Interviewer: A phenylalanine sits on a loop of this target, with both chains of an antibody Fv resting against it. The target is a DUF961 family protein from Staphylococcus.

Target sequence: MDLVVDFEKTFGEINFLGKEEKEVTKPTSDGGYTKTGEKFYKYTLASEVTGKDIVVKCDKEHEFKRFEPVKLVNGTVKPYVQNSGNFSMVNFSINAEDITSAGASSVDSVPNSKSQSK

Starting Fv: VH: QVHLVQSGSELKKPGASVKVSCKASGYNFSRGSIKWVRQAPGQGLEWMGWIQVIFGQPAYAQGFTGRFVFSLDTSVDTAFLEISSLKTEDTGIYYCATRLLRRRRRRPGPLELFDVWGRGTLVTVSS VL: QSVLTQPPSASGTPGQSVNISCSGSSSISGLNSFYWYQQLPGTAPKLLIYRDDVRSSGVPDRFSGSKSDTSASLAISGLRSEDEADYYCATTDAELNRWLFGGGTKLTVL

Folding the sequences together gives this model.
């Protein structure tokens, strides 16, 4: 069950730190996994309120500058059990339909952009 | 301004228990987390785990899932580490720490990290 | 503990430069962030570098951090006698909420 969470109150301002491309897998009936060829992305973001980095999964690829403020679009939280030897704990997976820039003053330049000198 | 004040040194015999306190001030404790770190004499730093205050759920590093208990008293902004059935190899300094991300300037810019440590609590376990 | 490997010791003379390495095992991803701590004798650890290369407030610019893939390095230029300390790299896995320390490096300034 996906939980709907007030992300702004929970995490505050979030800043981009990095992303990693992943391939979607499906479990098989014998307890293994098979790759599907579909891609998603794990975004590592700094959270103002919690003082921690969080990981957000999103199917859409974006290029953000390091430390750029971002916002989650339709974020959800999915609880899961994390096993470590004889120990189990509840952890949380965060998903978003999209991630967009939340820059305070940035309106991107015209569509016909070119690299600037310097 | 942000402080973590730890309880004083403890001298214990094997088989006893100890409870170390870590009192926080100067920030919103309920939204933060407390991390616990052990350092045995002459040894390096070891993450024991952490507790996120808002959820009250501790997470223990591998090797710390038995005799070690993290707890909270949010009425006095205090975290606790309890070690039961003490062994001589539990001798060491136990630190609490917290991490805050804050914008120091009012203008746009990256969040700055403030890493705050208690001074440590020496626990000595000897027969 | 063996996940992050540091040399057990390093040395230099005043004014010299030194690098302290931190090699991550294959379990470290490229998204792990690296941190560097200084521990002076009898004191709590102090954060020098966070998020690979950002100096903590009040840390002189002669301390610098870098990351290459799954490894990190701390550079100290213009060594001073007060730099004699233990230095720890650390990394975080934000998804699994795990923190790992390297074994530490004892820096001697001769």

Designer: Every structure and binding effect here is a model prediction, not an experimental finding. H: and L: mark the binder's heavy and light chains, and unprefixed residues are the target's. Numbering is sequential along each chain.

Interviewer: How does the H:P110A/L:T92Y/L:E95N/L:L96S mutant stack up against the start on binding?

Designer: Roughly level, by prediction. In CDR-H3, H:A110 gives up the proline's contact with F67, the loop phenylalanine. In CDR-L3, L:Y92 reaches K52 and D53, while the other substitutions drop faint contacts. The pose shifts, and gains may offset losses. The start remains the current lead.

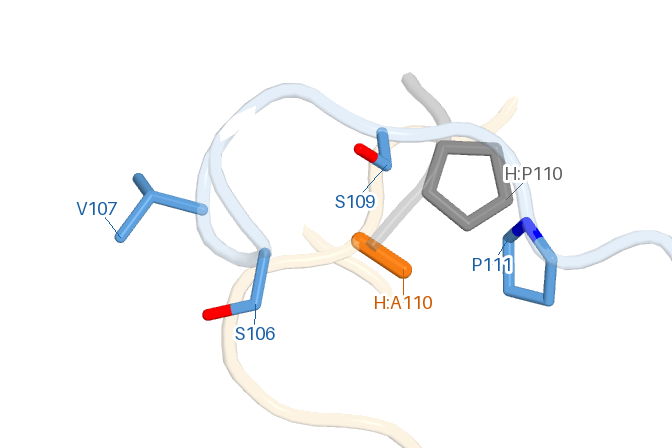
H:P110A near S106, V107, S109 and P111, with the old binder overlaid on the new pose, the old side chain gray, the new one orange and target residues blue. Only one of the repeated predictions is pictured each time, with dashes for its possible hydrogen bonds; only those that persist from model to model count as bonds in the text.

Interviewer: Is H:R99T/H:L111Y/L:A94W expected to increase affinity?

Designer: No; a decrease is expected. In the current lead, small L:A94 lies against D53, so tryptophan might crowd it. But this mutant cannot be placed reliably, which leaves the cause unknown.

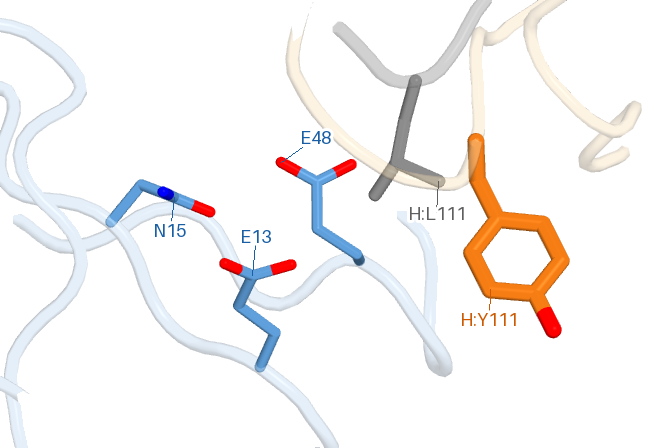
H:L111Y with the target's E13, N15 and E48.

Interviewer: How would H:A59L/H:R103P/H:P110V/L:D52V change the interaction?

Designer: It likely wouldn't change the predicted strength, though the pose is different. H:L59 meets Q82 and M89, and L:V52 leans on R66. H:V110 leaves F67, and H:P103 has no partner.

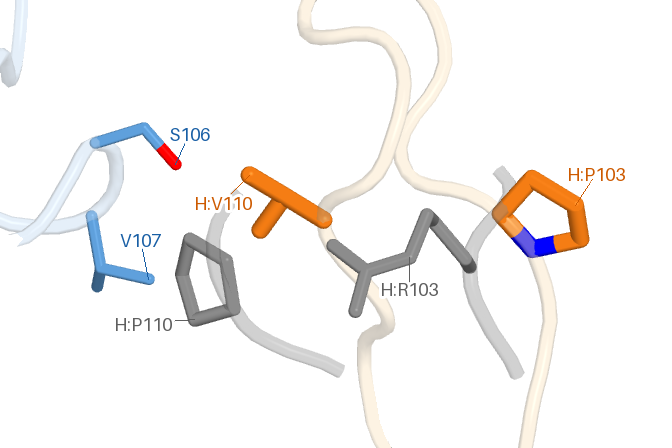
H:P110V/H:R103P with S106 and V107, the old binder overlaid on the new pose.

Interviewer: Explain briefly how H:Q57T/H:L111W/L:L31T/L:E95D changes binding.

Designer: It erodes predicted binding, and the contacts don't say why. In a shifted pose, L:T31 in CDR-L1 hydrogen-bonds to T44, H:W111 bonds to E13 and lies against E48, and L:D95 pairs with K42. H:T57 loses only a brush with V90.

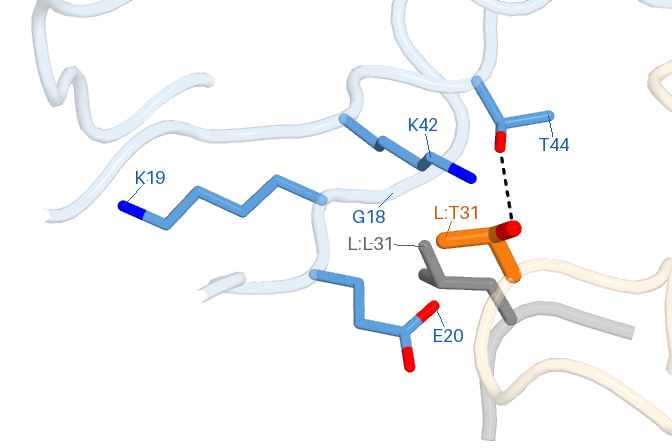
L:L31T with G18, K19, E20, K42 and T44.

Interviewer: How does H:R31V/L:E95W compare with the current lead?

Designer: About even in modelled binding. The pose moves and H:V31 finds V107, but the large L:W95 ring finds nothing steady to cover. The start still stands.

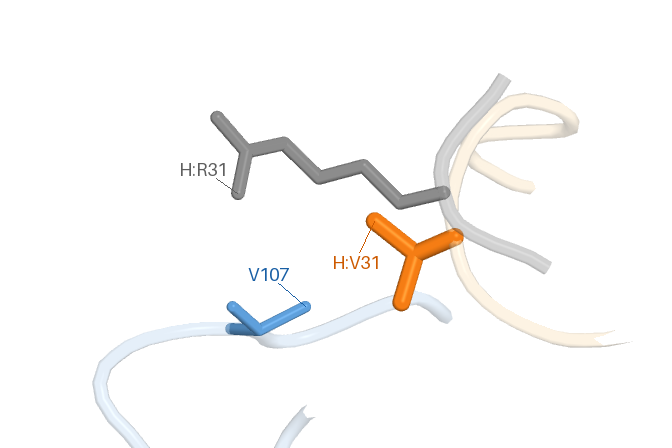
H:R31V beside V107, the old binder overlaid on the new pose.

Interviewer: Should H:L111K/L:L31T/L:T92D raise affinity?

Designer: Yes, an increase is expected, and this becomes the current lead. The pose shifts. Where leucine grazed E13, H:K111 forms a salt bridge with E48 and bonds to its backbone. L:T31 extends the old G18 contact along K19 and E20, and bonds to T44. L:D92 sits near the similarly charged D53. Lysine plausibly suits the acidic loops, but no substitution is isolated, and L:L31T also appears in a losing mutant.

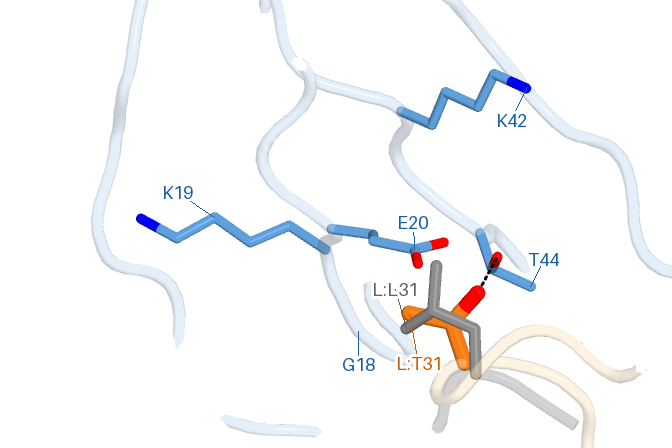
L:L31T among G18, K19, E20, K42 and T44.

Interviewer: What would H:R99M/H:P110F do to the interaction?

Designer: It would strengthen it, the model says, so both carry forward. H:M99 loses arginine's bond to the G51 backbone, and H:F110 meets P111 instead of F67. As the pose adjusts, L:D92 pairs with K52 and bonds to the D53 backbone, so the benefit may be indirect.

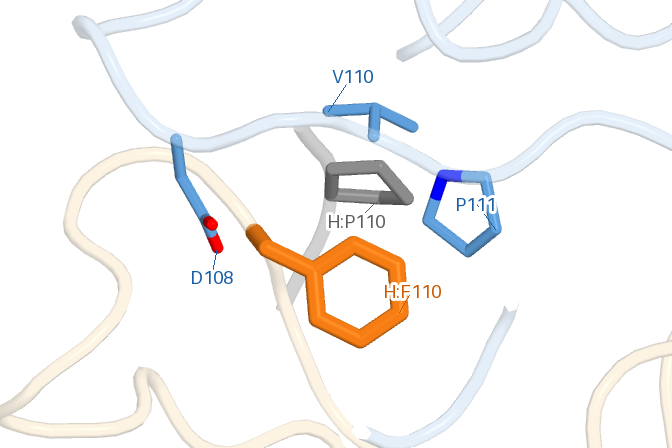
H:P110F with D108, V110 and P111, the old binder overlaid on the new pose.

Interviewer: How does H:R103N/H:R104K/L:S29W/L:D93Q change binding?

Designer: It leaves computed binding about as is. H:N103 loses a salt bridge to E13, and L:W29 loses serine's hydrogen bond to E20. A new pairing of H:R31 with E48 may compensate. The current lead stays.

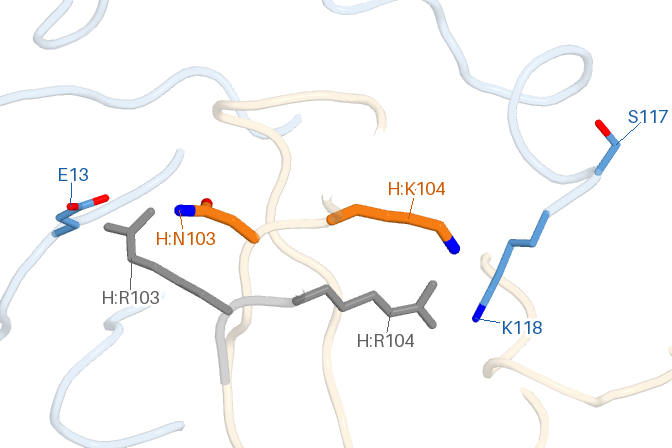
H:R103N/H:R104K with E13, S117 and K118.

Interviewer: Where does H:G109R/L:G30Y/L:V54F stand against the current lead?

Designer: Roughly level in the prediction, so it is not kept. H:R109 only skims the target, and L:Y30 bonds to the K19 backbone and rests on E20. L:F54 in CDR-L2 retains F67 but loses Q116.

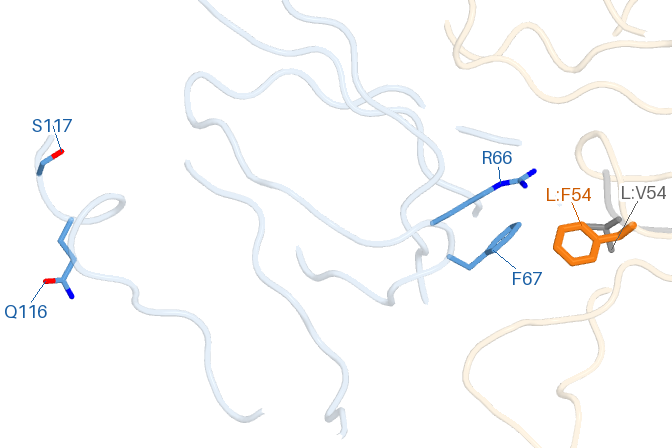
L:V54F with R66, F67, Q116 and S117.

Interviewer: Is H:L101E/H:G109R/H:F110P/L:V54F expected to increase affinity?

Designer: Yes, a gain is expected, making this the current lead. The restored H:P110 returns to F67, and L:F54 lies against both F67 and K114, while H:R109 stays marginal. H:E101 puts an acid beside E48, normally unfavorable, but H:R31 and H:R103 now pair with E48, and H:K111 switches to E13. H:G32 also gains a backbone bond to V49. Since H:G109R/L:V54F brings no gain alongside L:G30Y, the combination seems to matter.

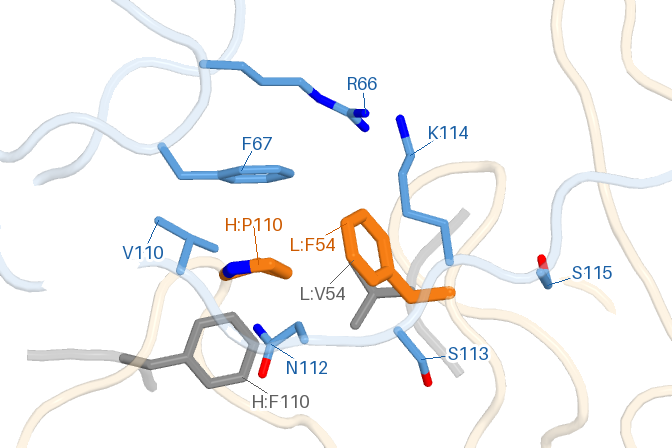
L:V54F/H:F110P with target residues including R66, F67 and K114.

Interviewer: How would H:Q52N/H:R107S/L:D52Y alter the interaction?

Designer: It would weaken it greatly, by prediction. The shorter H:N52 no longer reaches K52, and H:S107 drops a faint E13 contact. L:Y52 still bonds to R66 but cannot balance its charge. The pose shifts, and L:D53 and L:F54 both lose K114, which may compound the damage.

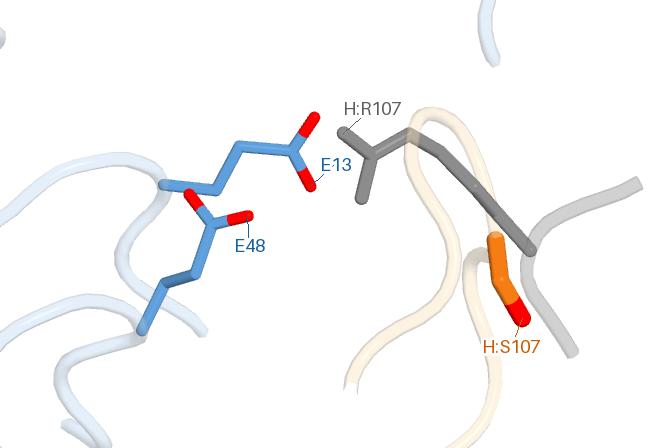
H:R107S with E13 and E48.

Interviewer: Sum up how H:E101Q/H:R109Y/L:R51A changes binding.

Designer: It erodes modelled binding. H:Q101 removes the like charge beside E48, and H:Y109 meets E68 and P69. However, L:A51 lacks arginine's reach to L17 and its salt bridge with D53, and the shifted pose loses K114 contacts. Those losses probably outweigh the gains.

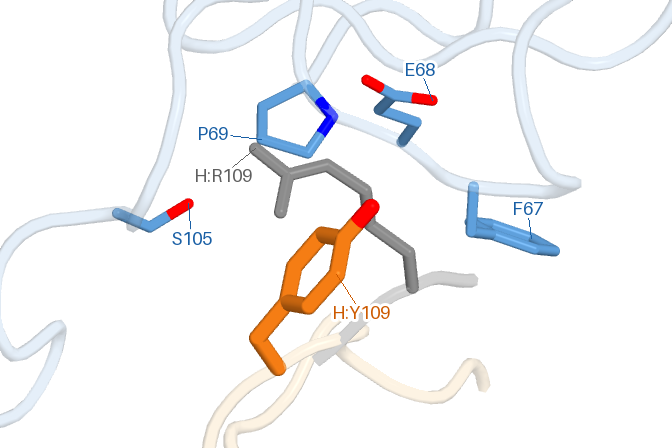
H:R109Y with F67, E68, P69 and S105, the old binder overlaid on the new pose.

Interviewer: How does H:G32Q/H:E101L/H:K111L/L:T31N stack up?

Designer: Behind the current lead in predicted binding. H:Q32 still bonds to V49, and both leucines rest on E48, but the salt bridges from H:K111 and H:R31 disappear. L:N31 bonds to the K19 backbone while losing T44 and E20. Either poorer charge pairing or a looser fit along the strand could be responsible.

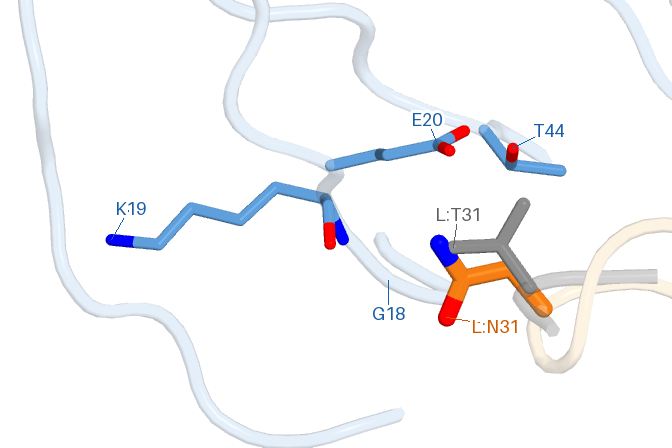
L:T31N with G18, K19, E20 and T44.

Interviewer: Should H:R103G/L:F54E/L:D92L increase affinity?

Designer: No; a large decrease is expected. H:G103 has no side chain to pair with E48, L:E54 keeps F67 but loses K114, and nonpolar L:L92 gives up the bond to the D53 backbone. The pose shifts, and H:R31 and H:G32 lose their hold on E48 and V49. The blame cannot be assigned to one substitution.

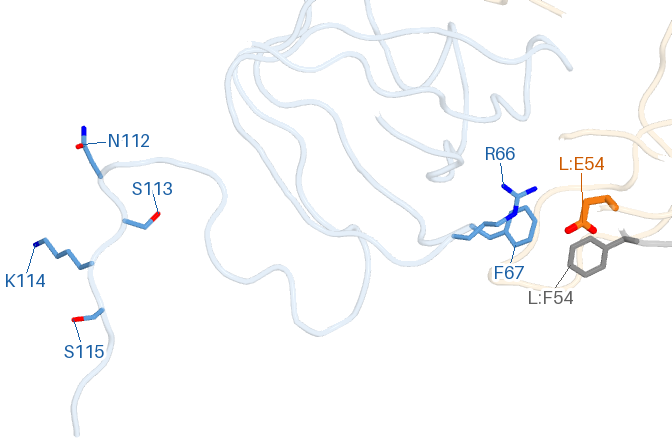
L:F54E with R66, F67 and N112 through S115.

Interviewer: Which design is best overall?

Designer: The current lead, predicted to bind far better than the start. It carries H:R99M/H:L101E/H:G109R/H:L111K/L:L31T/L:V54F/L:T92D.

Final Fv: VH: QVHLVQSGSELKKPGASVKVSCKASGYNFSRGSIKWVRQAPGQGLEWMGWIQVIFGQPAYAQGFTGRFVFSLDTSVDTAFLEISSLKTEDTGIYYCATMLERRRRRRPRPKELFDVWGRGTLVTVSS VL: QSVLTQPPSASGTPGQSVNISCSGSSSISGTNSFYWYQQLPGTAPKLLIYRDDFRSSGVPDRFSGSKSDTSASLAISGLRSEDEADYYCATDDAELNRWLFGGGTKLTVL

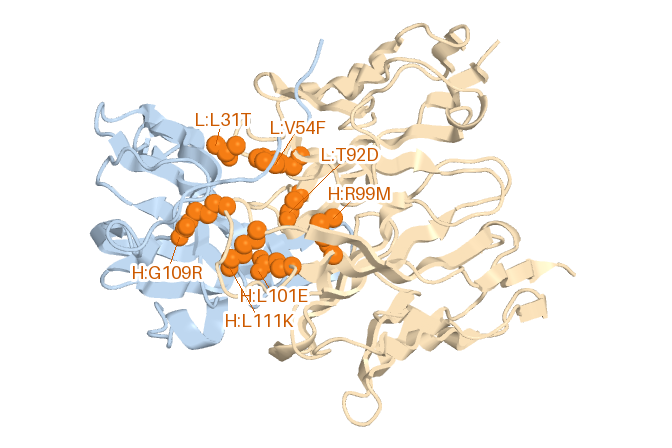
The final complex, with the target pale blue, the binder pale orange and side chains that differ from the start as orange spheres.

Interviewer: What does this target want from a binder?

Designer: The predictions favor positive side chains at H:31, H:103 and H:111, facing the acidic E48 and E13. Around F67 they favor proline at H:110, an aromatic ring at L:54 and arginine at L:51, with aspartates at L:52 and L:53 meeting R66 and K114. Along the strands, they favor threonine at L:31 for T44, aspartate at L:92 for the D53 backbone, and the reach of H:W50 and H:Q52 to K52.

Because the substitutions come in groups, each preference is an inference. The predictions argue against stripping out salt bridges or shortening side chains that reach the target, and they give little support to adding bulk merely to make more contacts.